The starting design was an antibody Fv directed against a phage gp6-like head-tail connector protein, and it could not be placed on that target with any confidence. All structures and outcomes described here were computed from models of the binding interface, and none was measured.

Target sequence: MSAPPILTTADIAAASGGQVADGDPRIKVLLDAATEAARAWAGWHIAPVVEETMLLDGEGGQSLSLPTGRLLSAADLTVDGEVVDPALWDWSGAGMIRLRRGRFPDRFRAVQVAVRHGWETCPPLAGVVTAQVLAVLASPMGATREQAGQVSVTWGRSGLTMTGEDMQALAPYRLQNWA

Starting design: VH: EVKLEESGGGLVQPGGSMKLSCAASGFDFSKKSMDWVRQSPEKGLEWVAEISKLLGKLAIHYAESVKGRFTVSRDDSKSSVYLQMNSLRAEDTGIYYCSGNGLDYWGQGTLVTVSA VL: QVVLTQSPGIMSASPGEKVTITCSASSSVDFVYWFQQKPGTSPKLWIYSTFNLASGVPARFRGSGSGTSYSLTISRMEAEDAATYYCQQNDEDTVTFGGGTKLEIK

In silico complex, binder last:
């Protein structure tokens, strides 16, 4: 299940200066796609704050990094189907969990934890997503041959792929080990 | 009510041996880590050994100062942890605490004196 | 092995004074724990995971720090706070304690 959107179709319509109506059926499709593209690049949903249960591989170490840049709470740690006593593990706001004793098993899908995580808001993410959606809406039918040259510039924005400028804006929110 | 009761301390000569016991109650012993921690006026608190049992897997670790001389073990059916101490030295003198659940629970300690 | 150095070794404080006890680690650690011990008793877990008060610990206590530098703070000293405080860490499957800080009431 995807994380909630950070923008509404009304937000996109307003950002267009009224050039695109809120009821335009393309807005939701592009908004969802642009949000997912930014989140895929960052390695996690970024915003808003959500609650979910994460299922992770054990890697044999005392610590395990969760796929989050901002952890608000962690609970109900389960390893190989067995609940770990809350007094036997710790977690950090940066998204590390750590056993006070012992090690996580080196086994796929061995670790489960309930988390509350994300930023309450993220204006840089909203800006990137808005810009991507509006760029595609400004040139929705692809391109003529001249627009193929300019679509190469627009495809440098690639509709819904991350540009250098987008990456620079979102770099602080990207997971450190995300490729 | 969690209780940890150490026993087996006393006076022993250098080079001697001694076995400490700790009886636990009031928690699910089979799922908790157990530690031995000692205390002396000269060194304060000093961790000695851990025997953890996470998900049925045993892990044992020792402080460098006791490695090769001390052996920790547990008997889940008796809710007990043990510390076998061999080749004792004067610097092993102190109060030995049994501690559980990641140093959350503490016994009252048992005094070990290593003196000629 | 990570060495924890506590400062000061001994201190006195009057009732109502703010008290700060420090714990420096020889290398970066993820979490520090604090224990209180009164004469003739065993240590008690006081602060866990750097910041969290153990059950029954008065709200005037606070833990703080990260990396190599950690502190226990009492906002207003009370007579019952006179005790020895130890910091502790458990990185890399080993446990080390600081040397202790003896806190006395004036």
């Amino acid at each position: 299940m995807s994380a909630p959107p950070i923008l509404t179709t009304a937000d996109i319509a307003a950002a267009s200066g009224g050039q695109v109506a809120d009821g335009d059926p393309r807005i939701k499709v592009l908004l969802d796609a642009a949000t997912e593209a930014a989140r895929a690049w960052a390695g996690w949903h970024i915003a808003p704050v959500v609650e979910e249960t994460m299922l992770l591989d054990g890697e044999g170490g005392q610590s395990l990094s969760l796929p989050t840049g901002r952890l608000l709470s962690a609970a109900d740690l389960t390893v190989d189907g067995e609940v770990v006593d809350p007094a036997l593990w710790d977690w950090s706001g940066a998204g590390m969990i750590r056993l006070r004793r012992g090690r996580f098993p080196d086994r796929f899908r061995a670790v489960q934890v309930a988390v509350r995580h994300g930023w309450e808001t993220c204006p840089p993410l909203a800006g990137v997503v808005t810009a991507q959606v509006l760029a595609v809406l400004a040139s929705p039918m692809g391109a003529t041959r001249e627009q193929a040259g300019q679509v190469s510039v627009t495809w440098g924005r690639s509709g819904l792929t991350m540009t250098g400028e987008d990456m620079q804006a979102l770099a602080p929110y990207r997971l450190q080990n995300w490729a | 009510e969690v209780k940890l009761e150490e026993s087996g301390g006393g006076l022993v000569q250098p080079g001697g041996s001694m076995k400490l016991s700790c009886a636990a109650s009031g928690f699910d012993f089979s799922k908790k880590s157990m530690d031995w921690v000692r205390q002396s006026p000269e060194k304060g608190l000093e961790w000695v050994a851990e025997i953890s049992k996470l998900l049925g897997k045993l892990a044992i670790h020792y402080a460098e100062s006791v490695k090769g001389r001390f052996t920790v073990s547990r008997d889940d059916s008796k809710s007990s942890v043990y510390l076998q101490m061999n080749s004792l030295r004067a610097e092993d003198t102190g109060i030995y605490y049994c501690s559980g659940n990641g140093l959350d629970y503490w016994g009252q300690g048992t005094l070990v004196t290593v003196s000629a | 092995q990570v060495v924890l150095t506590q400062s000061p070794g001994i201190m006195s404080a009057s009732p109502g004074e703010k008290v700060t006890i420090t714990c420096s680690a020889s290398s970066s650690v993820d979490f520090v724990y604090w224990f209180q011990q009164k004469p003739g008793t065993s240590p008690k877990l006081w602060i866990y995971s750097t910041f969290n008060l153990a059950s029954g610990v008065p709200a005037r206590f606070r833990g703080s720090g990260s990396g190599t530098s950690y502190s226990l703070t009492i906002s207003r000293m009370e007579a019952e706070d006179a005790a020895t405080y130890y910091c502790q860490q458990n990185d890399e499957d080993t446990v080390t304690f600081g040397g202790g800080t003896k806190l006395e009431i004036k």

Binder residues carry the prefix H: or L: for the heavy or light chain, and unprefixed residues belong to the target. Numbering is sequential along each chain rather than following an antibody scheme.

## Variant 1: L:Y33N

For L:Y33N, in CDR-L1, the predicted effect on binding was unfavorable. An aromatic ring gave way to a small amide, but neither design had a reliable pose, so no contact could explain the decline. The starting design remained the current lead.

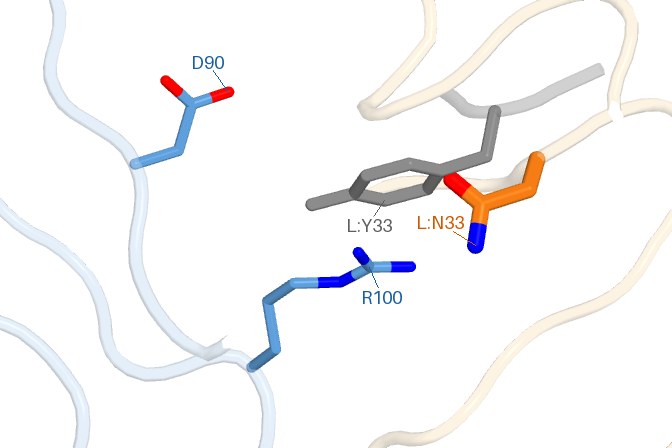
L:Y33N near target Asp90 and Arg100, with the old side chain in gray, the new one in orange and target residues in blue. Each close-up shows one of several predicted models, with close polar atoms joined by dashes; some don't hold up in repeat predictions, and the text doesn't count them.

## Variant 2: H:L55Y

The CDR-H2 mutation H:L55Y was predicted to make the antibody a stronger binder than the current lead. A defined pose emerged, in which H:Tyr55 lay against Val79 and Pro105 and hydrogen-bonded to the backbone of Arg103. Tyrosine probably suited these target loops because it offered both a ring for their nonpolar side chains and a hydroxyl that leucine lacked. The mutation was kept.

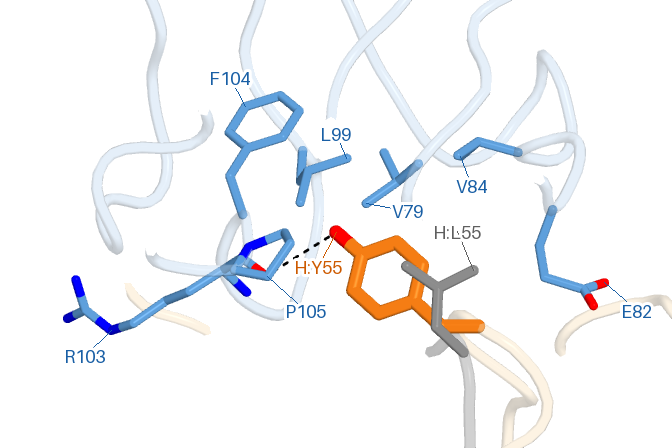
H:L55Y among target residues including Val79, Arg103 and Pro105.

## Variant 3: H:Y55F and L:S49T

With H:Y55F and L:S49T, modelled binding deteriorated sharply against the current lead. Phenylalanine removed the hydroxyl available to the Arg103 backbone, while threonine added a methyl group in CDR-L2, where L:Ser49 had touched and hydrogen-bonded to Asp90. The pose became uncertain, and either change could have been responsible. Neither was retained.

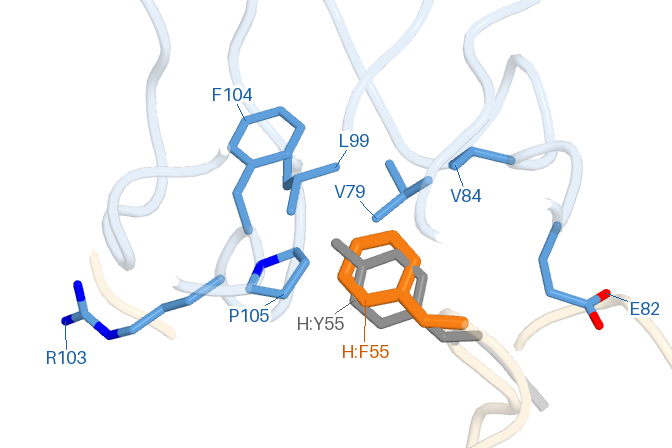
H:Y55F beside target Val79, Arg103 and Pro105.

## Variant 4: H:S52Y and L:T94S

Predicted binding after H:S52Y and L:T94S was tentatively improved. In CDR-H2, H:Ser52 had made no persistent contact, whereas the larger H:Tyr52 rested against Arg101. The CDR-L3 residue had no stable partner as either threonine or serine. Aromatic packing against arginine was therefore the likelier cause, although it was not isolated. Both mutations entered the current lead.

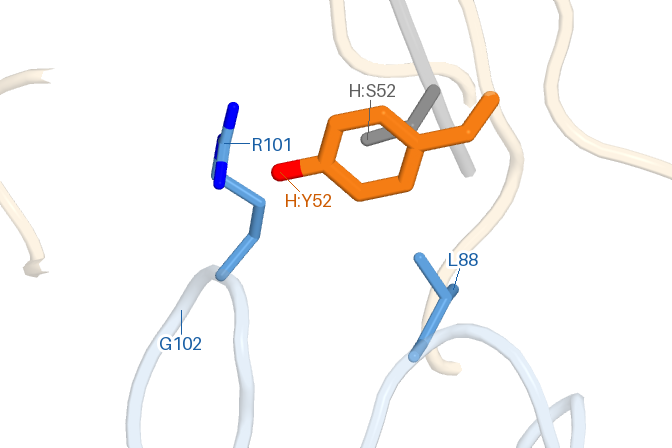
H:S52Y with target Leu88, Arg101 and Gly102.

## Variant 5: H:G56P, L:D30F and L:Y33L

For H:G56P, L:D30F and L:Y33L together, the computed verdict was strongly unfavorable. In the current lead, H:Gly56 grazed Glu82, L:Asp30 lay against Met96 and formed a salt bridge with Arg98, and L:Tyr33 hydrogen-bonded to Asp90 while contacting Arg100. The variant had no dependable pose and was discarded. Proline may have strained CDR-H2, and leucine could not supply the tyrosine's hydrogen bond, but the individual effects could not be separated.

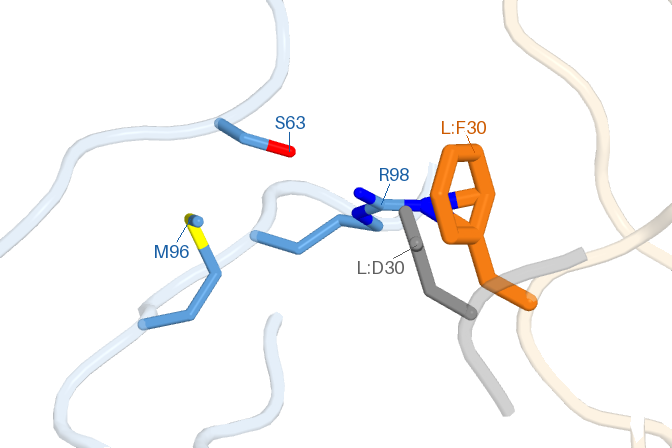
L:D30F with target Ser63, Met96 and Arg98.

## Variant 6: L:F31L, L:N90D and L:D91G

The combination of L:F31L, L:N90D and L:D91G was predicted to weaken binding. L:Phe31 in CDR-L1 had covered a strand surface formed by Asp90, Trp91, Ser92, Met96 and Arg98, whereas leucine only brushed Asp90. In CDR-L3, L:Asp90 stayed against Arg100 and traded the asparagine's backbone hydrogen bond to Arg98 for salt bridges with Arg100 and Arg101. L:Gly91 gave up marginal contacts with Gln62 and Arg98, and nearby L:Tyr33 lost its hydrogen bond to target Asp90. These losses apparently outweighed the new charge pairs, and the current lead stood.

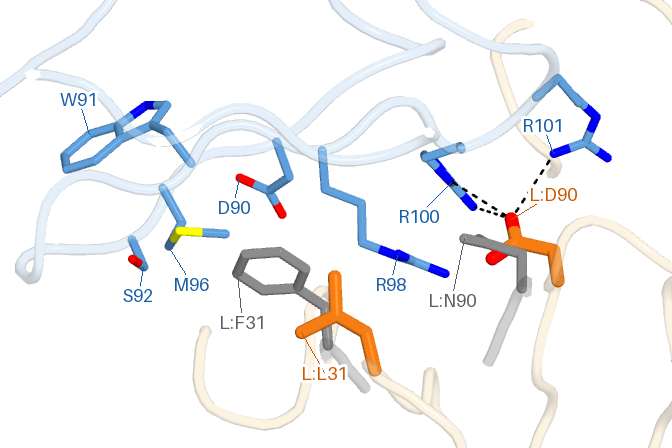
L:N90D and L:F31L with target residues including Trp91, Met96, Arg98, Arg100 and Arg101.

## Variant 7: L:D30F

With L:D30F alone, modelled binding held roughly steady. The phenylalanine preserved the packing against Met96 and Arg98 but forfeited the salt bridge to the latter, suggesting that nonpolar surface could compensate for charge here. The mutation was thus unlikely to explain variant 5 by itself. The current lead was unchanged.

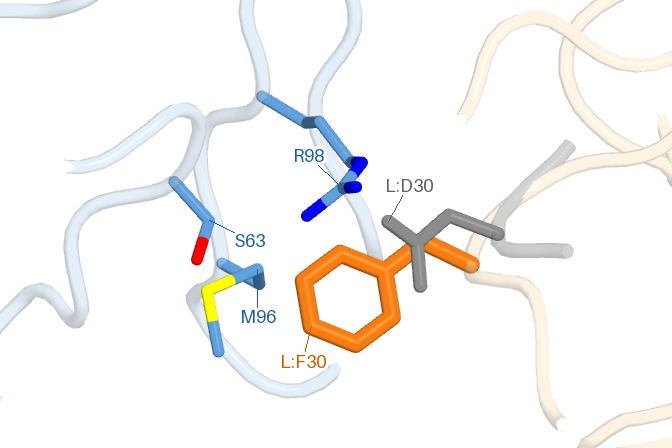
L:D30F beside target Ser63, Met96 and Arg98.

## Variant 8: L:Y33Q

Binding after L:Y33Q was greatly reduced in the prediction. Glutamine kept no stable contact, losing both the hydrogen bond to Asp90 and the packing against Asp90 and Arg100. L:Asp30 also left Met96 and gained a hydrogen bond to Ser63. Polarity alone seemed insufficient, perhaps because the tyrosine ring both filled space and held its hydroxyl in position. L:Tyr33 was retained.

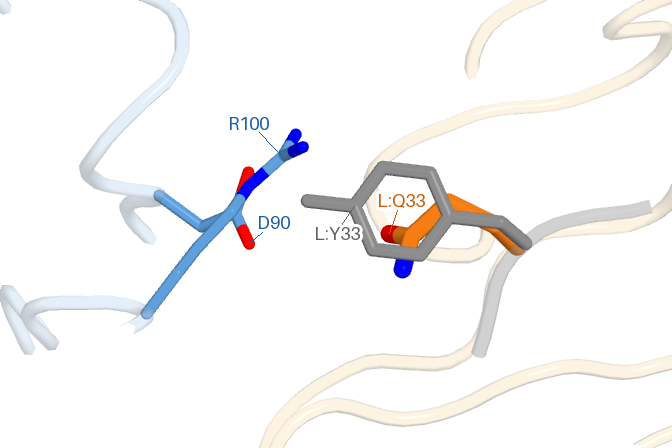
L:Y33Q with target Asp90 and Arg100.

## Variant 9: L:F31I and L:N90K

For L:F31I with L:N90K, the predicted verdict was strongly unfavorable. No credible pose remained to preserve the broad strand contact of L:Phe31 or the contacts of L:Asn90 with Arg98 and Arg100. Branched isoleucine may have been a poor substitute for a flat ring, and lysine may have been repelled by the arginines. Both mutations were dropped.

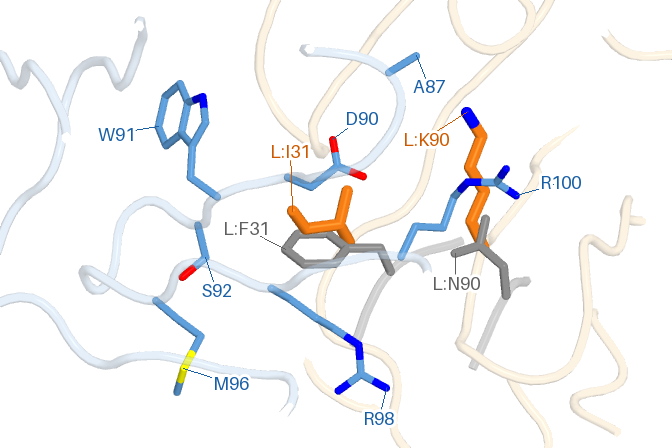
L:F31I and L:N90K with target residues including Asp90, Trp91, Met96, Arg98 and Arg100.

## Variant 10: H:K31R, H:Y52R and H:Y55F

Together, H:K31R, H:Y52R and H:Y55F were predicted to yield a much weaker binder than the current lead. Previously, H:Lys31 in CDR-H1 had skimmed Asp85, H:Tyr52 had leaned on Arg101, and H:Tyr55 had engaged Val79, Val84 and the Arg103 backbone. The variant could not be positioned reliably and was set aside. A positive charge beside Arg101 and the missing H:Tyr55 hydroxyl were both plausible causes.

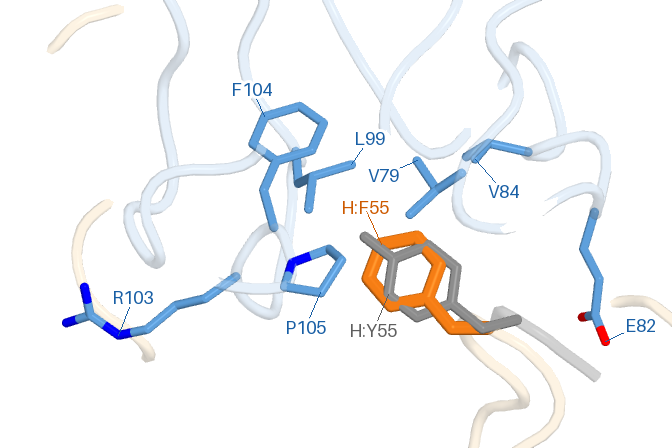
H:Y55F near target Val79, Val84 and Arg103.

## Variant 11: H:G56S and L:E92G

With H:G56S and L:E92G, computed binding deteriorated. H:Ser56 turned a glancing contact with Glu82 into a hydrogen bond. In CDR-L3, L:Gly92 made a backbone hydrogen bond to Gln62, replacing the glutamate's faint contacts with Gln62, Arg98 and Arg103. The contacts did not account for the decline, though removing an acid near arginines may have contributed. Neither mutation was adopted.

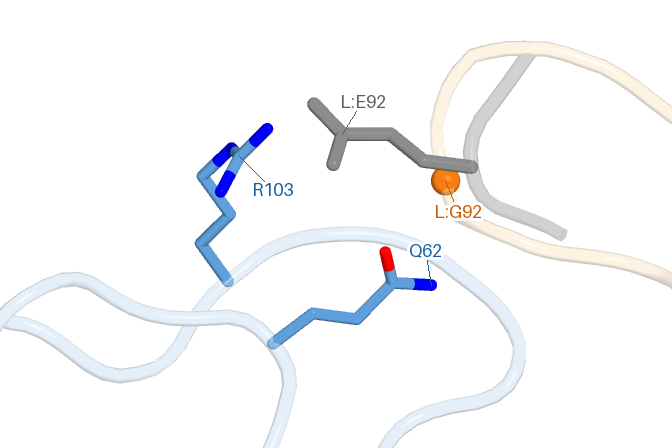
L:E92G with target Gln62 and Arg103.

## Variant 12: H:L54F and H:L103E

Expected binding after H:L54F and H:L103E was much reduced. H:Phe54 kept the leucine's contact with Val84 and added Leu99. In CDR-H3, where H:Leu103 had no consistent target partner, glutamate formed salt bridges with Arg100 and Arg101, while L:Asn90 lost its packing against Arg100. The apparent gains did not explain the result, which might have reflected crowding or the cost of burying a charge. The current lead kept both leucines.

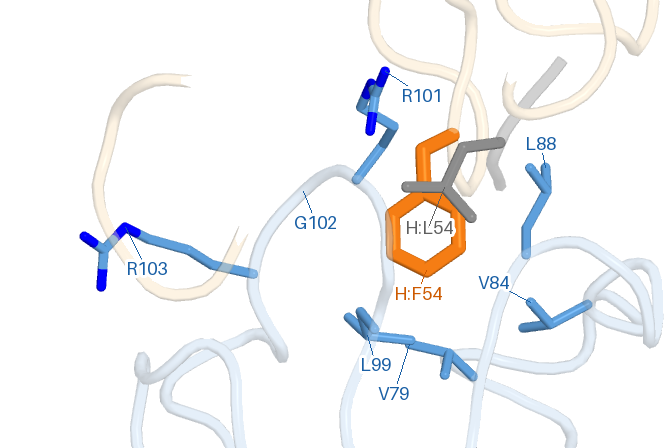
H:L54F among target residues including Val84, Leu88 and Leu99.

## Variant 13: H:L103D

For H:L103D alone, the modelled verdict was unfavorable. Unlike leucine, the aspartate reached Arg100 and Arg101, but only marginally. Both acids tried here had now accompanied a decline, suggesting that leucine supported the antibody's own structure or that a charge was poorly accommodated. The mutation was rejected.

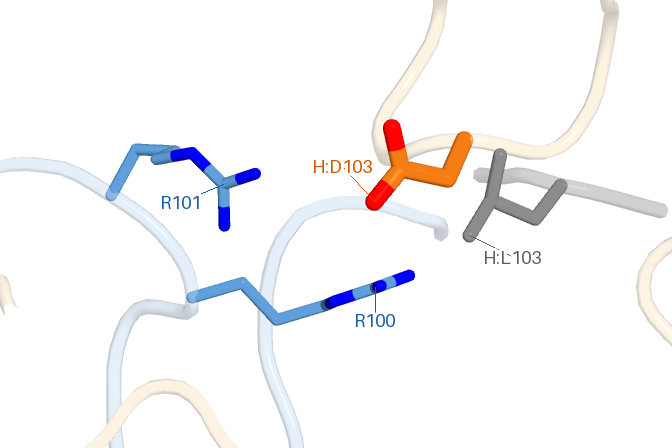
H:L103D with target Arg100 and Arg101.

## Variant 14: H:Y55F

On its own, H:Y55F was predicted to render the binder less potent. The ring still met Val79 and Val84 and now reached Leu99, but the hydrogen bond to the Arg103 backbone disappeared. Elsewhere, H:Gly56 gained a backbone hydrogen bond to Glu82 and L:Asp30 lost contact with Met96. The hydroxyl therefore appeared to matter, although the steeper declines of variants 3 and 10 probably involved their other mutations too. H:Tyr55 stayed.

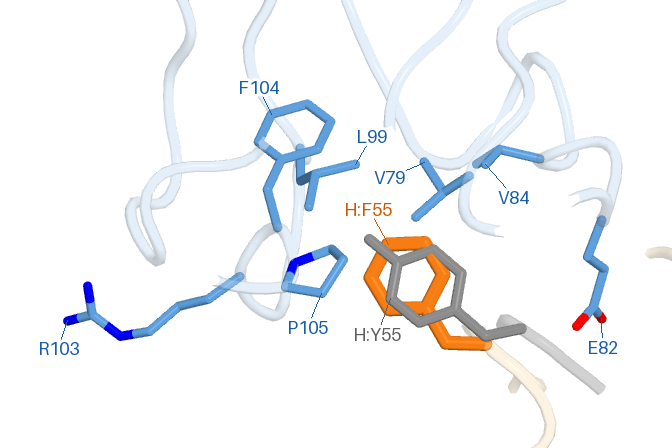
H:Y55F with target Val79, Val84, Leu99 and Arg103.

## Variant 15: H:S33F, L:D30F and L:N90D

With H:S33F, L:D30F and L:N90D, predicted binding improved over the current lead. In CDR-H1, H:Ser33 had scarcely reached Leu88, whereas phenylalanine settled against the helical residues Ala87 and Leu88. L:Phe30 surrendered the salt bridge to Arg98 but extended its packing from Met96 and Arg98 to Gln62 and Ser63. L:Asp90 kept the backbone hydrogen bond to Arg98 and, in place of simple packing against Arg100, formed salt bridges with Arg98, Arg100 and Arg101.

Around them, H:Leu54 gained contact with Leu88 and L:Tyr33 a hydrogen bond to Arg98, while H:Lys32 lost its salt bridge with Asp85. L:Asp90 may have taken over the pairing with Arg98 that L:Asp30 had provided, but no single mutation could be credited. All three were kept.

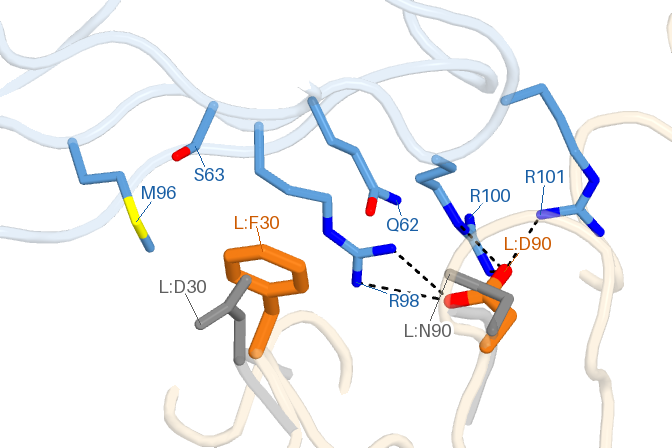
L:D30F and L:N90D with target Gln62, Ser63, Met96, Arg98, Arg100 and Arg101.

## The interface as a whole

Variant 15 was the best design overall, carrying H:S33F, H:S52Y, H:L55Y, L:D30F, L:N90D and L:T94S. Its predicted binding was far better than that of the starting design, and its interface was modelled with moderate confidence.

Final design: VH: EVKLEESGGGLVQPGGSMKLSCAASGFDFSKKFMDWVRQSPEKGLEWVAEIYKLYGKLAIHYAESVKGRFTVSRDDSKSSVYLQMNSLRAEDTGIYYCSGNGLDYWGQGTLVTVSA VL: QVVLTQSPGIMSASPGEKVTITCSASSSVFFVYWFQQKPGTSPKLWIYSTFNLASGVPARFRGSGSGTSYSLTISRMEAEDAATYYCQQDDEDSVTFGGGTKLEIK

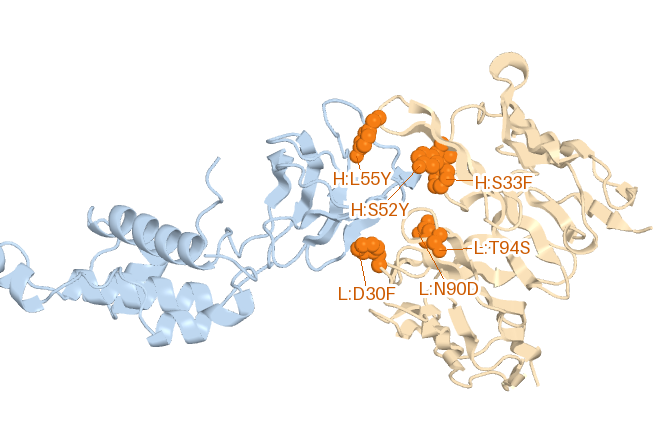
The whole final complex, with the target in pale blue, the binder in pale orange and side chains that differ from the start as orange spheres.

The predictions favored aromatic side chains across much of this site. L:Phe30 and L:Phe31 covered the strand surface around Met96 and Arg98, while H:Phe33 and H:Tyr52, joined by H:Leu54, gathered around Leu88. The best-isolated preferences were for tyrosines that both packed and hydrogen-bonded: H:Tyr55 at Val79 and the Arg103 backbone, and L:Tyr33 at Asp90, Arg98 and Arg100, with the small L:Ser49 also against Asp90. The target's arginines were met by acids at particular positions, with L:Asp90 facing Arg98, Arg100 and Arg101, H:Glu50 facing Arg101, and L:Glu92 facing Arg103.

The predictions disfavored removing the H:Tyr55 hydroxyl, replacing L:Tyr33 with a nonaromatic residue, and exchanging H:Leu103 for an acid. On the weaker evidence of combined mutations, they also argued against aliphatic replacements for L:Phe31 and against positive charges in place of H:Tyr52 or L:Asp90, beside the target's arginines.